# Tuning a minibinder against a helix-turn-helix protein

The starting design is a 63-residue, three-helix minibinder against a helix-turn-helix protein from Gammaproteobacteria.

Starting design: MSREERRIRRLIEEIIEILMRYGGLDPEEAADIAADIVSSLIETASDEEIRREAREYVREYRR

Target, possibly one domain of a larger protein: MKNSTELLTSENLREKGLIGPPKGAGAHFKRYLQRKNLTAADAARDLNVAKSTITRFINGESELSIDLATKIKRVYNAPVEVFFRIDAQYKAYVVAQNIAKSVA

Here is the predicted structure of the unmutated complex.
């Protein structure tokens, strides 16, 4: 039987050094584009959005919107559910960091 | 490091290897996906189910 100190949540895995800090969906999509040999301009054209929409997203300056995720799924058939889970892990990490700072 | 921590570390490394070797992901991309898969499933799924999830991820990207 495991107790609460042995629960294997993402936060616990990070505390133990088993996984690294999350980087967010934008950083992940940036590497996806690099692997596909696509520039931000290519993605903007393919997805029919402004280039600034892509650059803000991949640089972590904006969140993954439902509209953008829909276009990514339709055009690239990428597993957007994974992008959303990565983004949620990042947000949870930021919340935890904010709480740690406010207690100190 | 505990026995369970060593098992999970090896599982994560195996998932990363699957993603890089068969999925063509770069190391940082693979680490992100491996962390997602393991953290999402480790409390409810077997190691084999988690490895299967990694292989299914690869299959989707290769289409």

Binder helix 1 rests on the target's hydrophobic L8, L13 and L18. Helix 2 runs past target R31, R35, H28, I19 and I86, forming salt bridges with the arginines. Helix 3 lays tyrosines against target Y32, P79 and V82.

Every structure and binding outcome here comes from computation rather than experiment. Each trial modifies the current lead, the best design so far.

## Trial 1: E60->F

What happens when E60, on binder helix 3, becomes phenylalanine?

Prediction: Binding is greatly improved, and this design becomes the current lead. The glutamate only grazes target P79, whereas the ring nestles against target Y32, A78, P79 and F83. Covering this hydrophobic patch probably drives the gain. New hydrogen bonds also form elsewhere, including one from binder Y57 to target H28.

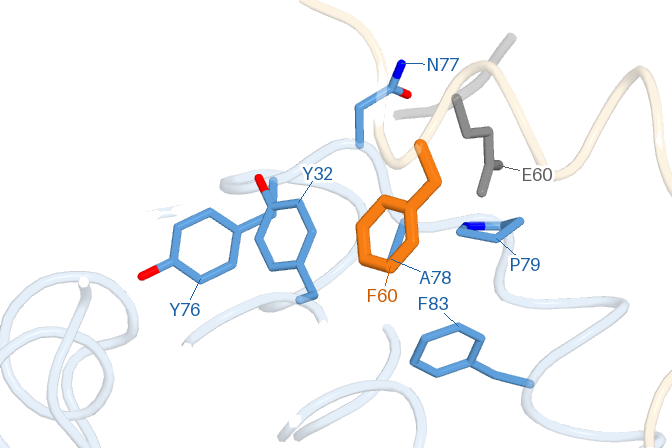
E60->F near target Y32, A78, P79 and F83, with the old side chain gray (overlaid on the new pose), the new one orange and target residues blue. Dashes in these pictures mark polar contacts in a single prediction; the text follows the consensus of the predictions, so the two can differ.

## Trial 2: I12->V

Does shortening I12 to valine matter on binder helix 1?

Prediction: The change reduces binding. Isoleucine leans on target L18, while valine, one carbon smaller, scarcely reaches target L18 and I19. That extra carbon seems necessary for close packing.

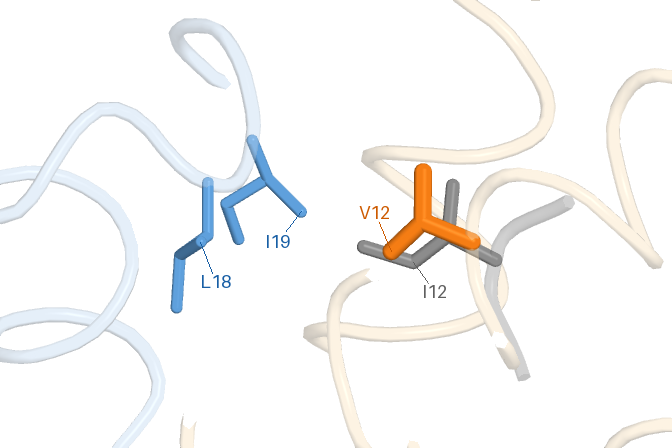
I12->V beside target L18 and I19.

## Trial 3: D36->T and F60->Y

How does the binder fare with threonine at 36, on helix 2, and tyrosine at 60?

Prediction: Binding is reduced. Threonine still touches target I86 but loses aspartate's hydrogen bonds to target H28 and the K23 backbone. Tyrosine keeps the ring's contacts and adds target Y76. The missing hydrogen bonds are a plausible cause, though neither change is tested alone.

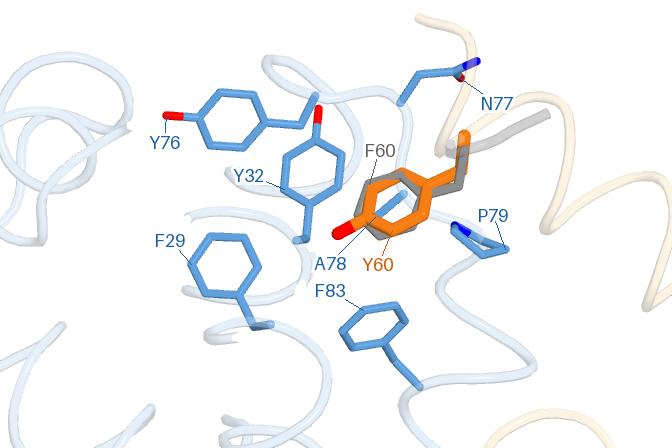
F60->Y among target Y32, Y76, P79 and F83.

## Trial 4: E53->K and Y61->F

What if binder helix 3 takes lysine at 53 and phenylalanine at 61?

Prediction: Together they improve binding, and both enter the current lead. Position 53 trades a salt bridge with target R85 for one with target E81, and now touches neighboring V82. Binder F61 stays against target R31, Y32 and R35, losing a hydrogen bond to the target's H28 backbone while its own backbone bonds to target K36. Either change could be responsible.

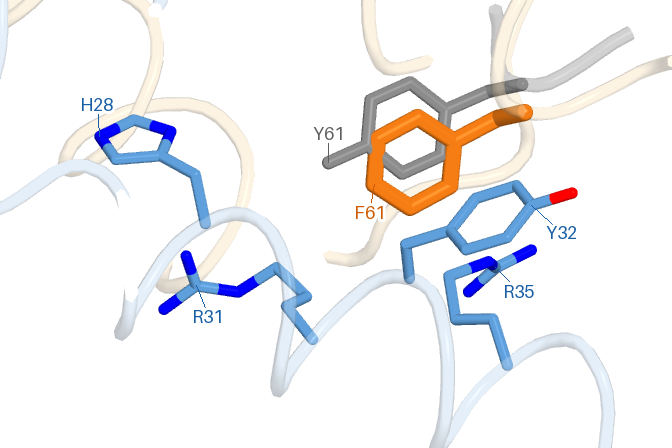
Y61->F with target H28, R31, Y32 and R35.

## Trial 5: S40->Q

What does glutamine do in place of S40 on binder helix 2?

Prediction: Binding is sharply reduced. Serine fits against target R85 and I86, with a backbone hydrogen bond to target Q89. Glutamine keeps only the R85 contact, and the binder shifts, losing helix 1 contacts with target L8 and L13. The site appears too tight for a long side chain.

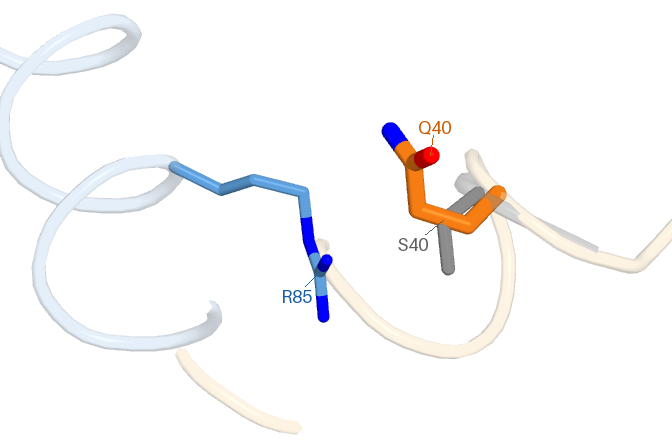
S40->Q beside target R85, with the old binder overlaid on the new pose.

## Trial 6: L25->M and F60->E

What follows when binder loop residue L25 becomes methionine and F60 returns to glutamate?

Prediction: The pair greatly reduces binding. Methionine hardly meets target R35, on which leucine rests. Glutamate gives up the hydrophobic patch and sits near the like charge of target E81, and the binder moves. Trial 1 points to the lost ring, though methionine may contribute.

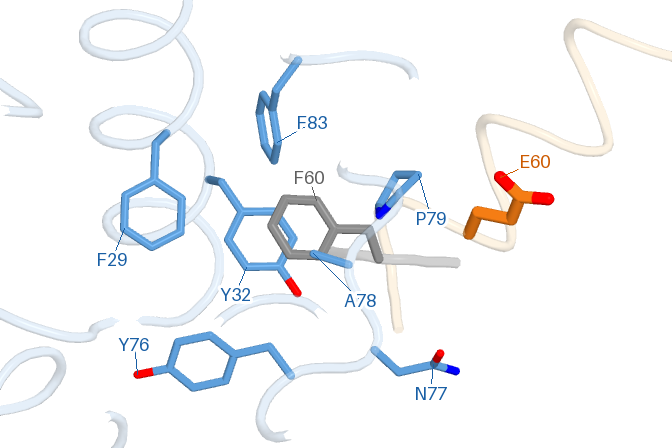
F60->E near target Y32, Y76, P79 and F83.

## Trial 7: F60->M

How does methionine compare with the binder's F60?

Prediction: Binding is again greatly reduced. Of the ring's target partners, Y32, Y76, A78, P79 and F83, methionine retains only P79, and the binder repositions. Hydrophobicity alone is apparently insufficient, and shape matters too.

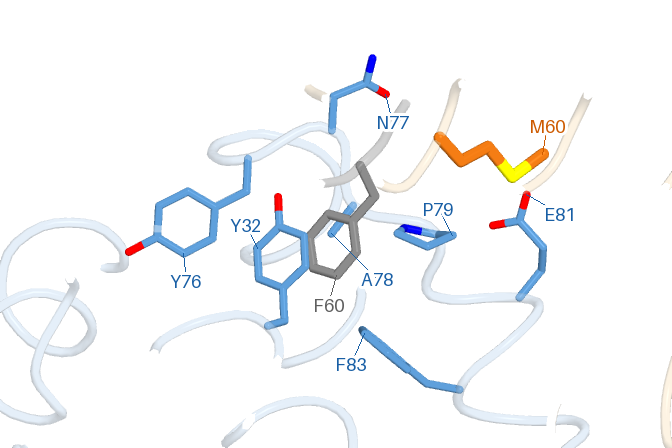
F60->M near target Y32, P79, E81 and F83.

## Trial 8: E29->Y

What is the effect of tyrosine replacing E29 on binder helix 2?

Prediction: It reduces binding by a wide margin. Glutamate touches target R31 and forms a salt bridge with target R35. Tyrosine spreads over target K23, A27, H28 and R31, but the bridge disappears and the binder shifts, losing helix 1 contacts. The added packing seemingly cannot repay those losses.

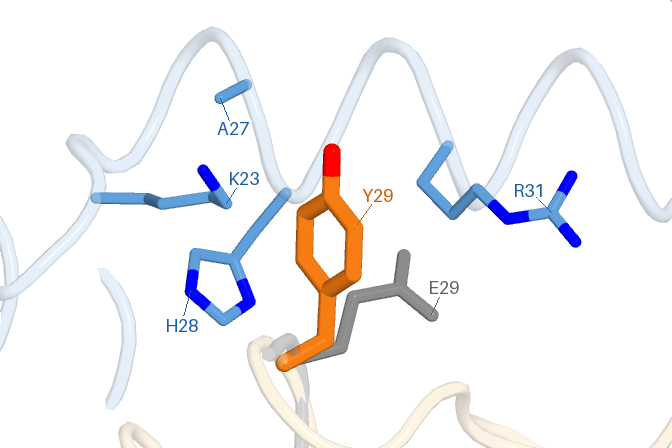
E29->Y with target K23, A27, H28 and R31, the old binder overlaid on the new pose.

## Trial 9: E43->N

What if E43, in the loop after binder helix 2, becomes asparagine?

Prediction: Binding is reduced. Packing against target T9 gives way to a hydrogen bond with the target's L8 backbone, and binder D32 loses its salt bridge to target K23. The new bond may be worth less than the contacts surrendered.

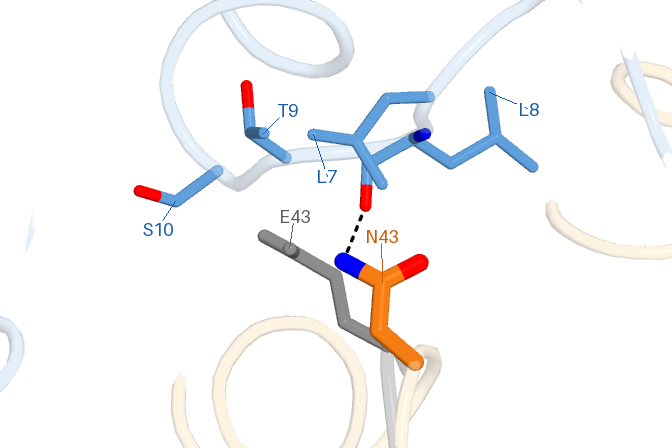
E43->N beside target L8, T9 and S10.

## Trial 10: S39->N and F60->T

How do asparagine at 39, on helix 2, and threonine at 60 affect the binder?

Prediction: Binding is severely reduced. In the current lead, S39 touches target S10 and hydrogen-bonds to target Q89, while F60 covers the hydrophobic patch. The variant cannot be placed reliably, so its contacts are unknown. Losing the ring is a likely factor, but is not isolated here.

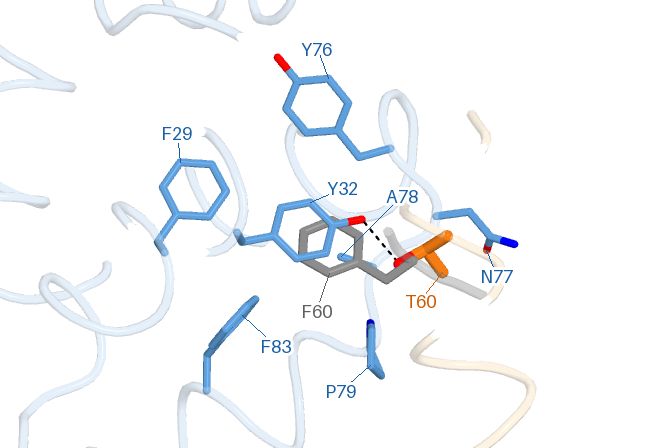
F60->T with target Y32, Y76, P79 and F83.

## Trial 11: S2->D and E43->L

What comes of aspartate at binder position 2, near the chain's start, with leucine at 43?

Prediction: This combination strongly reduces binding. Serine's hydrogen bond to target E6 vanishes, and aspartate finds no lasting partner, perhaps through charge repulsion. Leucine touches target L8 instead of T9. Their separate costs are unclear.

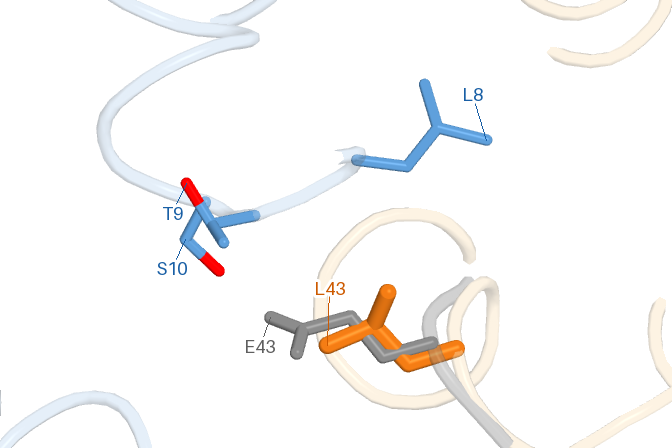
E43->L beside target L8, T9 and S10.

## Trial 12: E5->R

Does swapping E5 for arginine on binder helix 1 make a difference?

Prediction: Binding is reduced. Glutamate forms a salt bridge with target K16. Arginine lies against target K16 and L18 but brings positive charges together, probably turning attraction into repulsion.

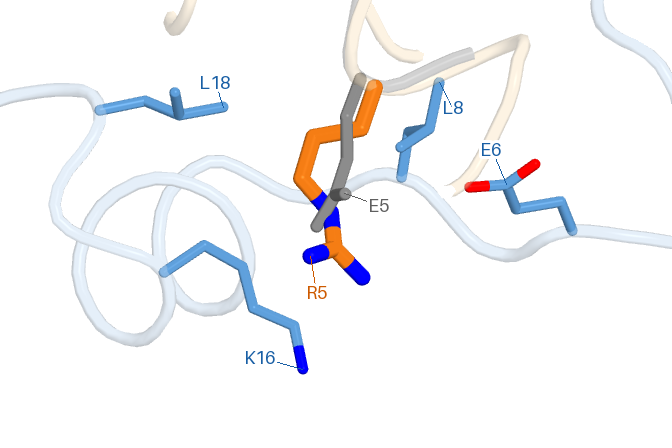
E5->R near target E6, L8, K16 and L18.

## Trial 13: S40->A

What does alanine do in place of the binder's S40?

Prediction: Binding is improved, and A40 joins the current lead. Alanine preserves serine's contacts with target R85 and I86 and the backbone hydrogen bond to target Q89, and now also packs against Q89. A small nonpolar group seems to suit this close fit. Nearby, binder D36 gains a hydrogen bond to the target's G24 backbone.

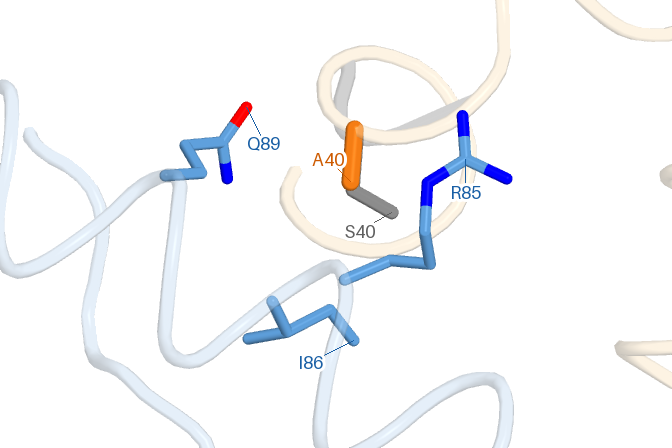
S40->A with target R85, I86 and Q89.

## Trial 14: F60->L

How does leucine compare with the binder's F60?

Prediction: Leucine reduces binding. It reaches the same target residues, Y32, A78, P79 and F83, and adds a backbone hydrogen bond to target K36, so its partners alone do not explain the result. A flat ring may cover them more fully. Some binder contacts with target L8 and K23 also disappear.

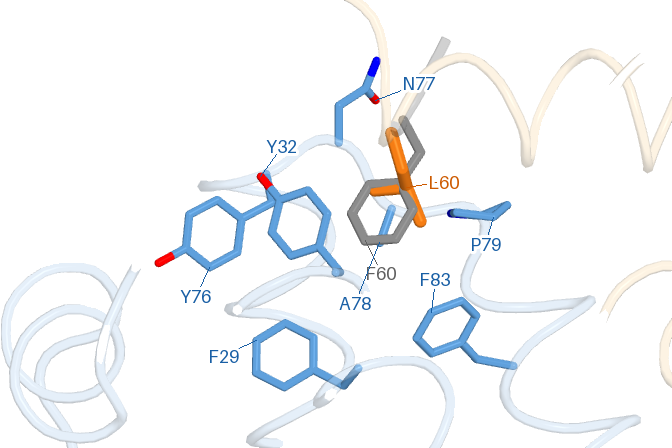
F60->L among target Y32, A78, P79 and F83.

## Trial 15: I8->V

Does shortening I8 to valine matter on binder helix 1?

Prediction: Binding is essentially unchanged, and the current lead keeps isoleucine. Both side chains reach target L8 and L13, suggesting more tolerance here than at binder position 12.

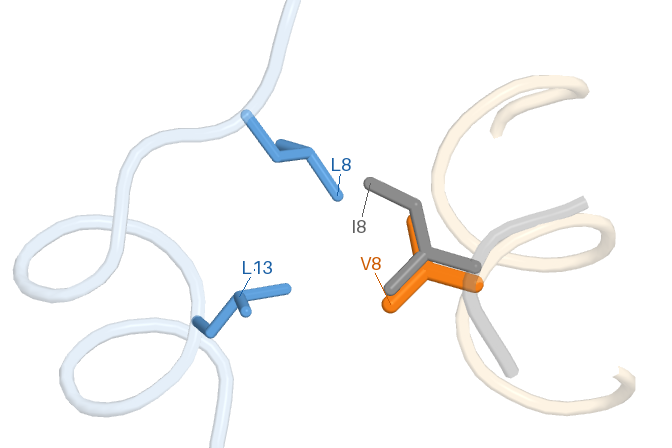
I8->V beside target L8 and L13.

## Trial 16: E43->L

What does leucine at binder position 43 do alone?

Prediction: Binding is reduced. Leucine keeps the contact with target T9 and adds L8, but binder D32 and D36 lose contacts around target K23 and G24. The drop is milder than in trial 11, suggesting that S2->D added harm there, although the current lead differs.

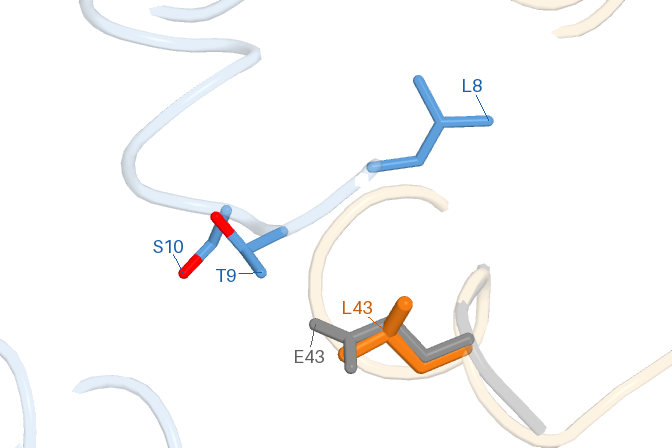
E43->L with target L8, T9 and S10.

## The resulting design

The best design carries E53->K, E60->F, Y61->F and S40->A, and its predicted binding is greatly improved over the start, with a confidently modelled interface.

Final sequence: MSREERRIRRLIEEIIEILMRYGGLDPEEAADIAADIVSALIETASDEEIRRKAREYVRFFRR

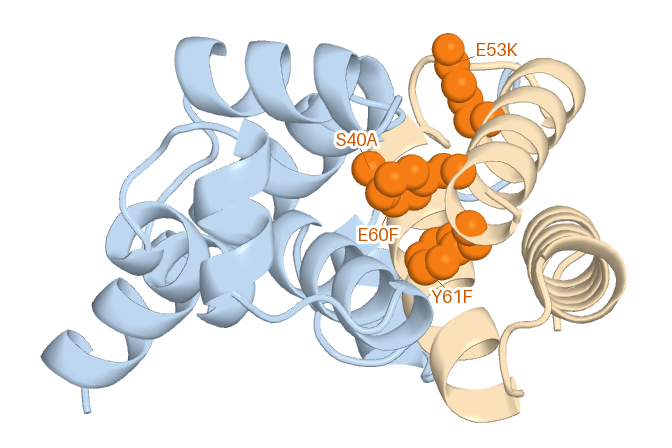
The whole complex, with the target pale blue, the binder pale orange and side chains that differ from the start as orange spheres.

## What this target wants

Above all, the predictions favor phenylalanine at binder position 60, covering target Y32, A78, P79 and F83, with the binder's aromatic Y57 and F61 alongside. Binder K53, facing target E81, and F61 are supported only as a pair.

On helix 2, they favor small alanine at 40, acidic E29 near the target's arginines, and probably D36 for its hydrogen bonds. On helix 1, they favor glutamate at 5 opposite target K16 and isoleucine at 12, while position 8 accepts isoleucine or valine. At loop position 43, glutamate does better than asparagine or leucine.

The changes to avoid in the binder, by these predictions, are removing the ring at 60, lengthening 40, shortening 12, and trading the salt bridges at 5 or 29 for extra packing.